The target was UPF0246 protein GKE08_15820 from Holdemania, possibly a single domain of it: MKILLSPAKTFRKEALSSVPSIQTPRFPEMTEQLHEELKKLTAAQWQKKFKLSEKAARENAARMNSAQPLTAALAAFHGEAFRSFHAETLKAEDWRYCEEHLRILSAYYGLLRPLDAIVPYRLDPMDKAGELLPLKLWKPILTQALAEEEVLILASQEYARMVEAADAVFVQFMKNGRKAPSMEAKKLRGTMARQIVDLKLEQREAVRQLQVGNYRYNPEQSQAKLWVFEEGEQE

The starting design was a three-helix minibinder of 71 residues: NEDFEEELEKKFDELFDIVESADEDDPEDVFKLLFDALKEIFKLLDKSDDPEDFELFREYMKDFLEFLESQ

Backbone model:
Amino acid sequence: MKILLSPAKTFRKEALSSVPSIQTPRFPEMTEQLHEELKKLTAAQWQKKFKLSEKAARENAARMNSAQPLTAALAAFHGEAFRSFHAETLKAEDWRYCEEHLRILSAYYGLLRPLDAIVPYRLDPMDKAGELLPLKLWKPILTQALAEEEVLILASQEYARMVEAADAVFVQFMKNGRKAPSMEAKKLRGTMARQIVDLKLEQREAVRQLQVGNYRYNPEQSQAKLWVFEEGEQE
Amino acid sequence: NEDFEEELEKKFDELFDIVESADEDDPEDVFKLLFDALKEIFKLLDKSDDPEDFELFREYMKDFLEFLESQ
Repeated sequence: MKILLSPAKTFRKEALSSVPSIQTPRFPEMTEQLHEELKKLTAAQWQKKFKLSEKAARENAARMNSAQPLTAALAAFHGEAFRSFHAETLKAEDWRYCEEHLRILSAYYGLLRPLDAIVPYRLDPMDKAGELLPLKLWKPILTQALAEEEVLILASQEYARMVEAADAVFVQFMKNGRKAPSMEAKKLRGTMARQIVDLKLEQREAVRQLQVGNYRYNPEQSQAKLWVFEEGEQE
Repeated sequence: NEDFEEELEKKFDELFDIVESADEDDPEDVFKLLFDALKEIFKLLDKSDDPEDFELFREYMKDFLEFLESQ
């Protein structure tokens, strides 16, 4: 199975030790097209387009126009899902499982393996880069890349729209009859992904047996392609 | 409903992004961005008469406040 994660907008500042050898991302020509358009933006245009502080806008503009250190994708992203995943505690066998099974969606890189070498960037699927719309650019490419895969989606709906995988299950966390709030959902996705890695699960159906915090699989709310995990009562 | 929930999620994601990207050297810029984002959330609430939408806002606001405490 392949497990799809959302990316993050924040990146780790300090390199992790004991990360295996990195490699080139799979779609460098498409990333280069996006890069060439992002290079054209001034700091003022970055600020307005992405609703950034003046300093953050200058940093993003500079990043697109200067060399940046390369970091393994799973060790580079530092948003809440990745903080709950705790890549800093992975051992060598865990990295081998992650490389085989984890994939990180990205509006800039498309679909990342854990050991794909990336630089910090700012781009979401609906953010045009010139005339390029990442959602439209990536959807046919990623759909083809995952066409023969058994897929578990541990990503936001925004990022899940980047692919139409033929055999995919979307995981939804529910609280009080509604979707869990955004940051709580990110923590739950990262925690579930880490549990799968720790247990080295080989069967997608085994995911339904997991307890993530006080969330458990609810078959009555679930469908064939939508697995609902519902918050239970705390005791 | 689902349209409101999706829009609310997007608006709160913008709020989270502002905090995560904040630069301590420019607090006035950060506060302006936060106020503008919060105004957009309240505009979204003003369009709704559904009590469930207000409860959803409350849960998202709790999520945001817990995030701030963890920073």

The site on the target was rich in lysine and arginine. It included the stretch from R178 to E184, another from K51 to K55, and K9, T10 and R122. All structures and binding outcomes here were computed, not measured.

The first variant swapped E to A at position 6 and E to Q at position 14. Binder E6 had grazed the target's R161, and E14 had formed a salt bridge with its K51. Predicted affinity was about unchanged. A6 made no lasting contact and Q14 only brushed K51, suggesting that this bridge was dispensable. The starting sequence remained the working design.

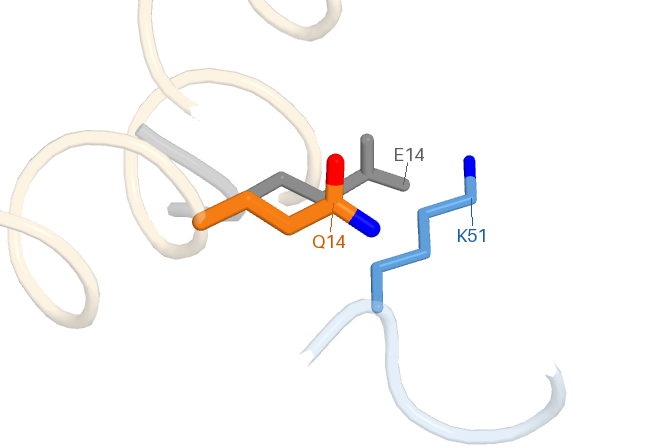
E to Q at position 14 beside target K51, with the old side chain gray, the new one orange and target residues blue. These views use one predicted model apiece and draw its polar contacts as dashes; a bond that most other predictions lack is treated as absent in the text.

Next came D to Q at position 25, E to G at position 52 and F to M at position 67. The old residues had skimmed the target's K55 and R178 and rested on its M183, respectively. This variant was predicted to bind worse. It could not be placed reliably, so no contacts explained the decline.

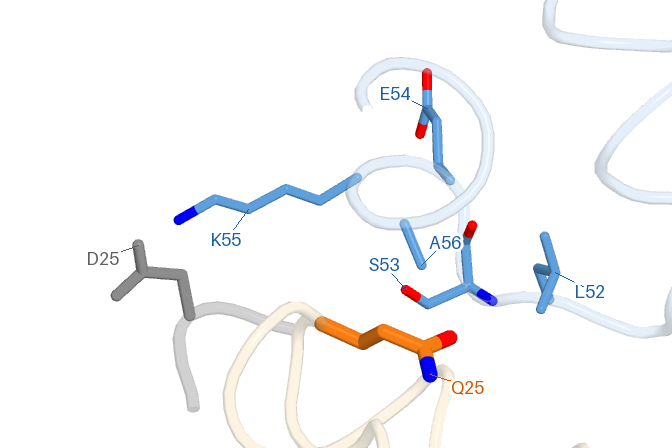
D to Q at position 25, overlaid on the earlier pose near target S53 and K55.

Another variant combined E to M at position 5, which lay against the target's K179, with E to Y at position 55, which grazed its R178. The predicted binding outlook was neutral. M5 kept its contact, while Y55 leaned on R178 and hydrogen-bonded to target N176. These added contacts brought no evident benefit, and neither swap was kept.

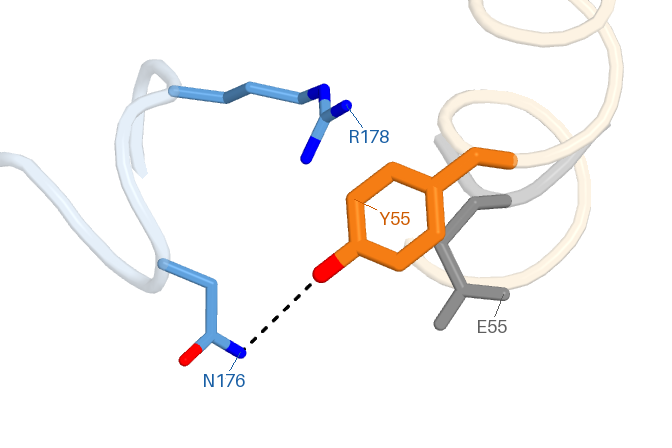
E to Y at position 55, with target N176 and R178.

E to Q at position 5 was then paired with D to E at position 29. Binder E5 had touched the target's K179, and D29 had sat against its S53, near the like charge of E54. Predicted affinity improved. Q5 added a hydrogen bond to the K179 backbone, and E29 bonded to target Q47 and the E54 backbone. The amide and the longer acid may both have helped, despite the remaining repulsion. This became the working design.

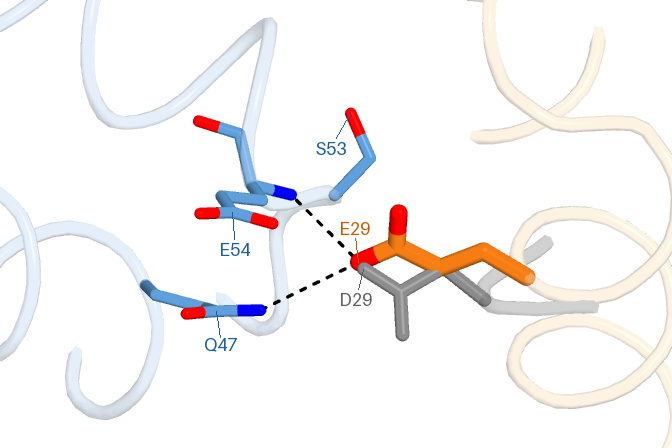
D to E at position 29, with target Q47, S53 and E54.

The following variant carried F to H at position 16 and E to G at position 59. Binder F16 had rested on the target's M183, and E59 had brushed its K175, N176 and P181. The modelled interface bound less well. H16 still met M183, and G59 only skimmed P181. Histidine may have been too polar a partner for methionine, or glycine may have loosened the helix.

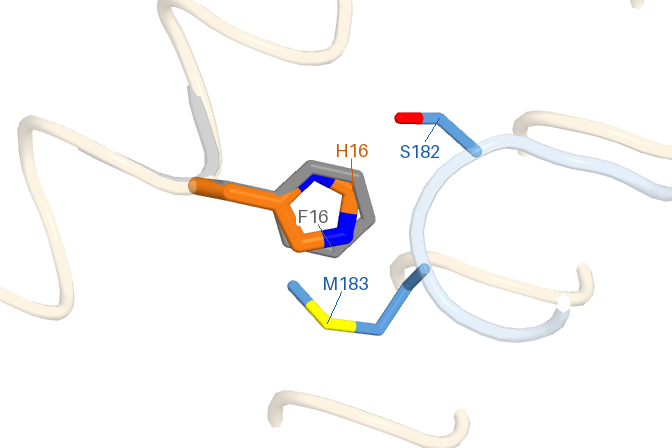
F to H at position 16, with target S182 and M183.

E to Q at position 9, D to F at position 25 and L to E at position 56 came together. Binder E9 had hydrogen-bonded to the target's S182, D25 had bonded to its S53 and touched K55, and L56 had lain along R178. The predicted outlook was strongly negative. No dependable pose emerged, though phenylalanine could not have replaced the aspartate's hydrogen bond.

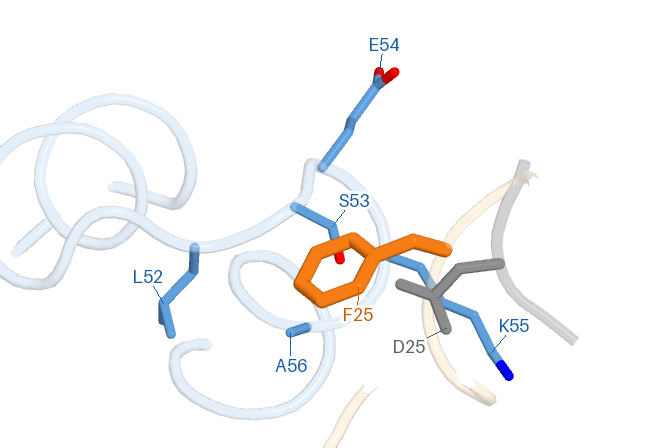
D to F at position 25, overlaid on the earlier pose near target S53 and K55.

The next swaps were S to N at position 21, E to D at position 52 and D to A at position 63. Binder S21 had no steady partner, E52 had grazed the target's R178, and D63 had touched its P181 and M183 while bonding to the backbone from S182 to E184. Predicted affinity fell sharply. N21 found no partner, D52 bonded to R178 through its backbone, and A63 only brushed P181. Losing a carboxylate that accepted backbone hydrogen bonds was a plausible cause.

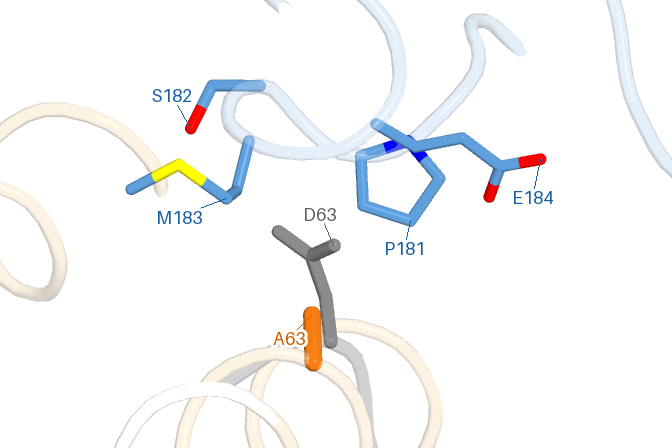
D to A at position 63, with target P181, S182, M183 and E184.

One variant joined F to Y at position 16, E to R at position 20 and Y to E at position 60. The old residues had rested on the target's M183, T10 and P181, respectively. It was predicted to bind better. Y16 stayed on M183, and R20 formed a salt bridge with target E80 while lying against R83 despite their like charges. E60 met P181 and S182 and bonded to the S182 backbone. The new polar pairings probably helped, and all three swaps entered the working design.

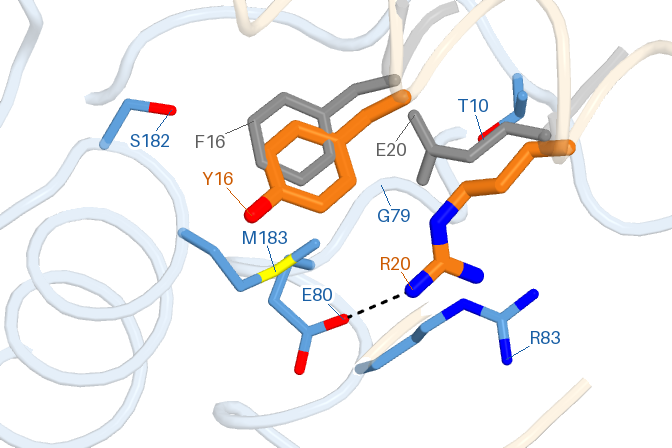
E to R at position 20 and F to Y at position 16, with target T10, E80, R83 and M183.

E to D at position 52, E to R at position 59 and E to M at position 60 followed. Binder E52 and E59 had formed salt bridges with the target's R178, and E60 had held its P181 and S182. The computed outlook was much poorer. D52 offered R178 only a backbone bond, R59 approached the positive charge of target K175, and M60 lost steady contact. This basic stretch appeared to favor the glutamates.

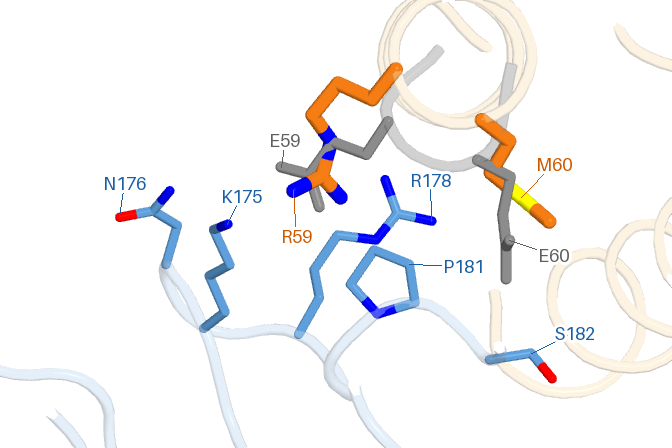
E to R at position 59 and E to M at position 60, with target K175, R178, P181 and S182.

The next variant made E to P at position 6, R to K at position 20 and E to V at position 52. The old residues had formed salt bridges with the target's R161, E80 and R178, respectively. Modelled affinity dropped steeply, and the binder had no reliable placement. Two acids were gone and proline could have disrupted the first helix, so lysine could not be judged separately.

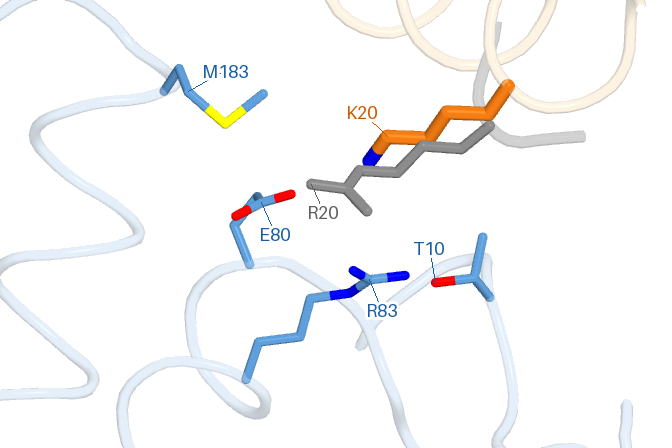
R to K at position 20, with target T10, E80 and R83.

E to A at position 7 and K to A at position 47 accompanied L to I at position 56. Of the old residues, only L56 had a steady contact, with the target's R178. The interface was predicted to bind better. I56 stayed on R178, the alanines made no lasting contact, and binder K10 gained a salt bridge with target D124. Alanine may have steadied the helices, but the contacts did not clearly explain the gain. This became the working design.

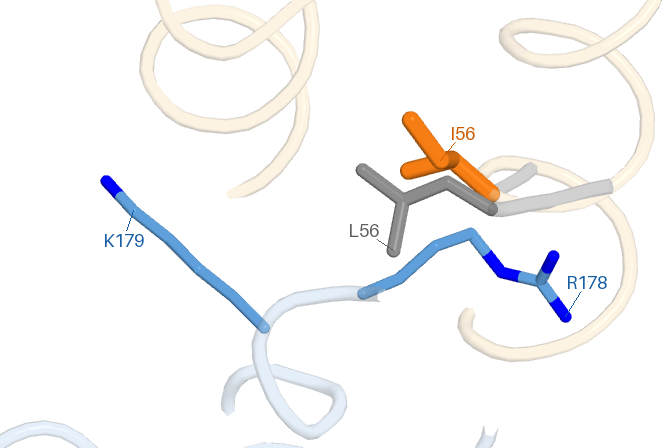
L to I at position 56, with target R178 and K179.

E to D at position 6 was tried with L to I at position 44. Binder E6 had formed a salt bridge with the target's R161, while L44 had no steady partner. The predicted outlook was negative. D6 paired with target K179 instead, and I44 stayed off the interface. Binder D63 regained backbone bonds to target M183 and E184 without rescuing the variant. Either swap could have weakened the binder's own helices.

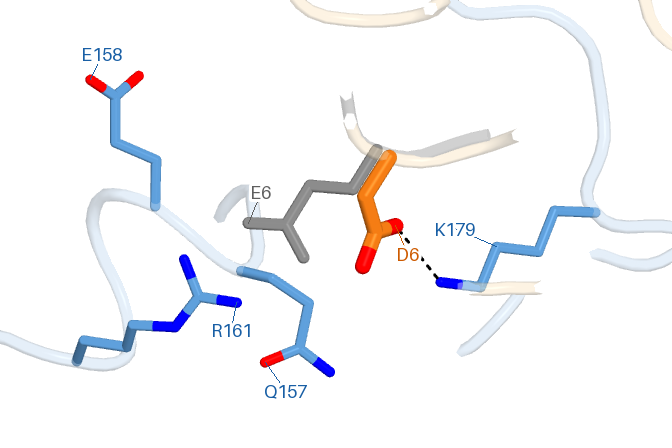
E to D at position 6, with target R161 and K179.

Then came E to W at position 9 and D to K at position 23. Binder E9 had touched the target's S182, and D23 had formed a salt bridge with its K13 and a backbone bond to K55. Predicted affinity diminished greatly. W9 lay against K179 and S182, but K23 lost both partners. Reversing a charge beside target lysines was a likely cost.

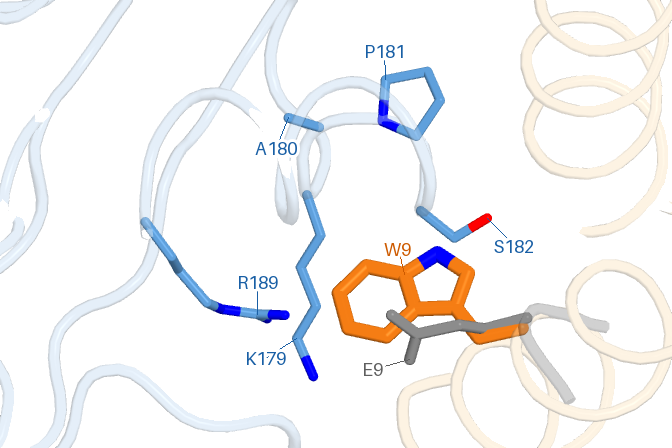
E to W at position 9, with target K179, P181 and S182.

Another variant carried E to T at position 9, D to W at position 17 and D to I at position 63. Binder E9 had touched the target's S182, D17 had met its K9 and paired with R122, and D63 had rested on P181. It was predicted to bind far worse and had no trustworthy pose. Removing three acids facing a basic site may have been responsible.

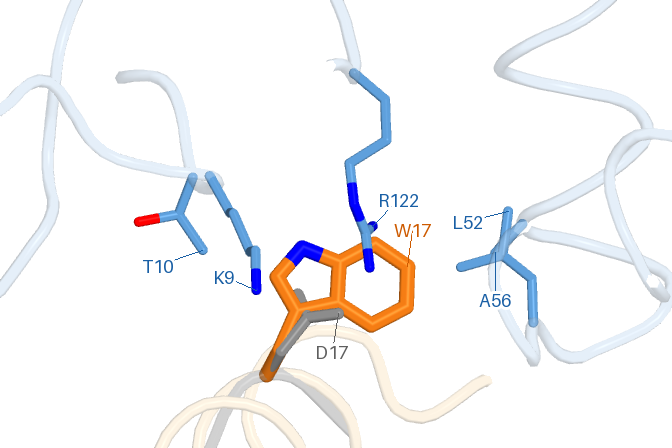
D to W at position 17, overlaid on the earlier pose near target K9, T10 and R122.

E to I at position 6 was combined with E to D at position 60. Binder E6 had paired with the target's R161, and E60 had touched P181 and bonded to both the side chain and backbone of S182. The modelled outlook was strongly negative. I6 lay against target Q157 and E158 without a salt bridge. D60 kept P181 and the backbone bond but missed the serine side chain, suggesting that reach mattered as well as charge.

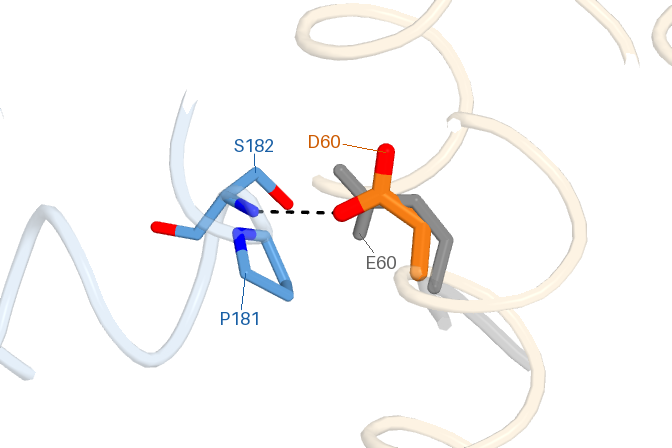
E to D at position 60, with target P181 and S182.

E to D at position 2, E to D at position 6 and S to N at position 21 followed. Binder E2 had touched the target's K179, E6 had paired with its R161, and S21 had no steady partner. Predicted affinity declined. Both aspartates formed salt bridges with K179, D6 also kept R161, and N21 grazed target S53. Binder D23 and D25 lost their bonds to target K13, K55 and S53, which may have outweighed the new pairings.

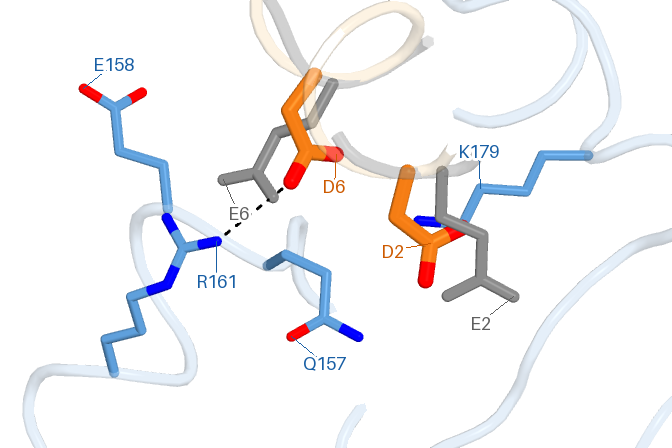
E to D at positions 2 and 6, with target R161 and K179.

A further variant made E to Q at position 14, D to I at position 25 and E to R at position 60. Binder E14 had brushed the target's K51, D25 had held its S53 and K55, and E60 had held P181 and S182. The interface was expected to bind much worse. Q14 still skimmed K51, I25 touched S53 without a hydrogen bond, and R60 traded S182 for the K179 backbone. Since Q14 had been tolerated earlier, the other swaps were the likelier causes.

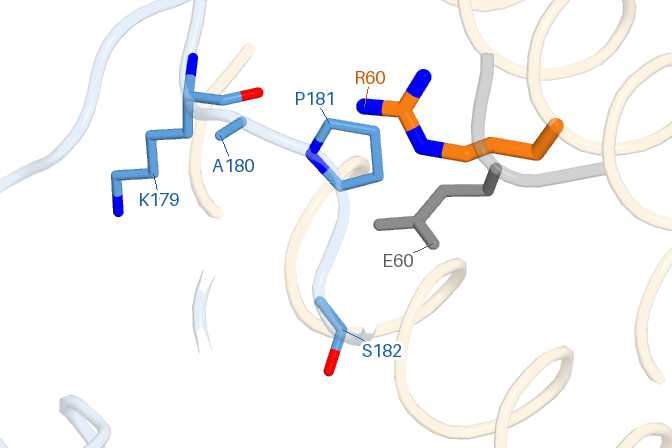
E to R at position 60, with target K179, P181 and S182.

The best design overall carried Q5, A7, Y16, R20, E29, A47, I56 and E60, and its confidently modelled interface was predicted to bind far better than the start: NEDFQEALEKKFDELYDIVRSADEDDPEEVFKLLFDALKEIFKLLDASDDPEDFEIFREEMKDFLEFLESQ

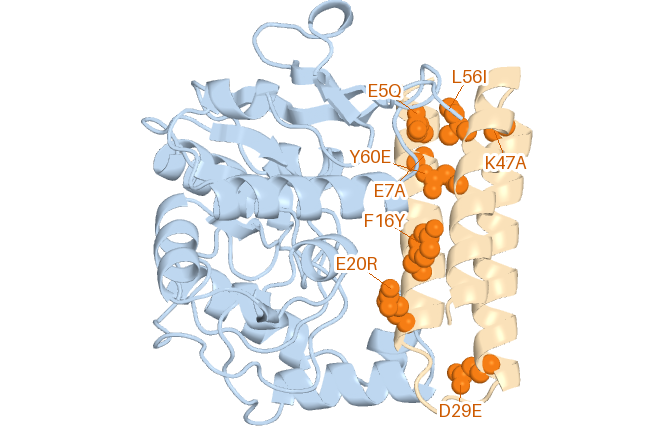
The final complex, with the target pale blue, the binder pale orange and side chains changed from the start as orange spheres.

The predictions favored a largely acidic binder face, with binder E6, D17, D23 and E52 paired to target R161, R122, K13 and R178. Positive charge suited places where the target offered acids, with binder R20 at E80 and K10 at D124 and E158. Hydrogen bonds came from binder Q5 to target K179, D25 to S53, E29 to Q47 and E54, and E60 to S182. Binder Y16 and F67 supplied aromatic rings for target M183, I56 and L33 gave nonpolar contact with R178 and L52, and D63 sat against P181.

The predictions disfavored variants that shortened the glutamates at binder positions 6, 52 or 60, removed the aspartates at 17, 25 or 63, put positive charge at 23, 59 or 60, or placed glycine or proline in a helix. Because swaps always came in groups, these preferences described combinations more securely than single residues.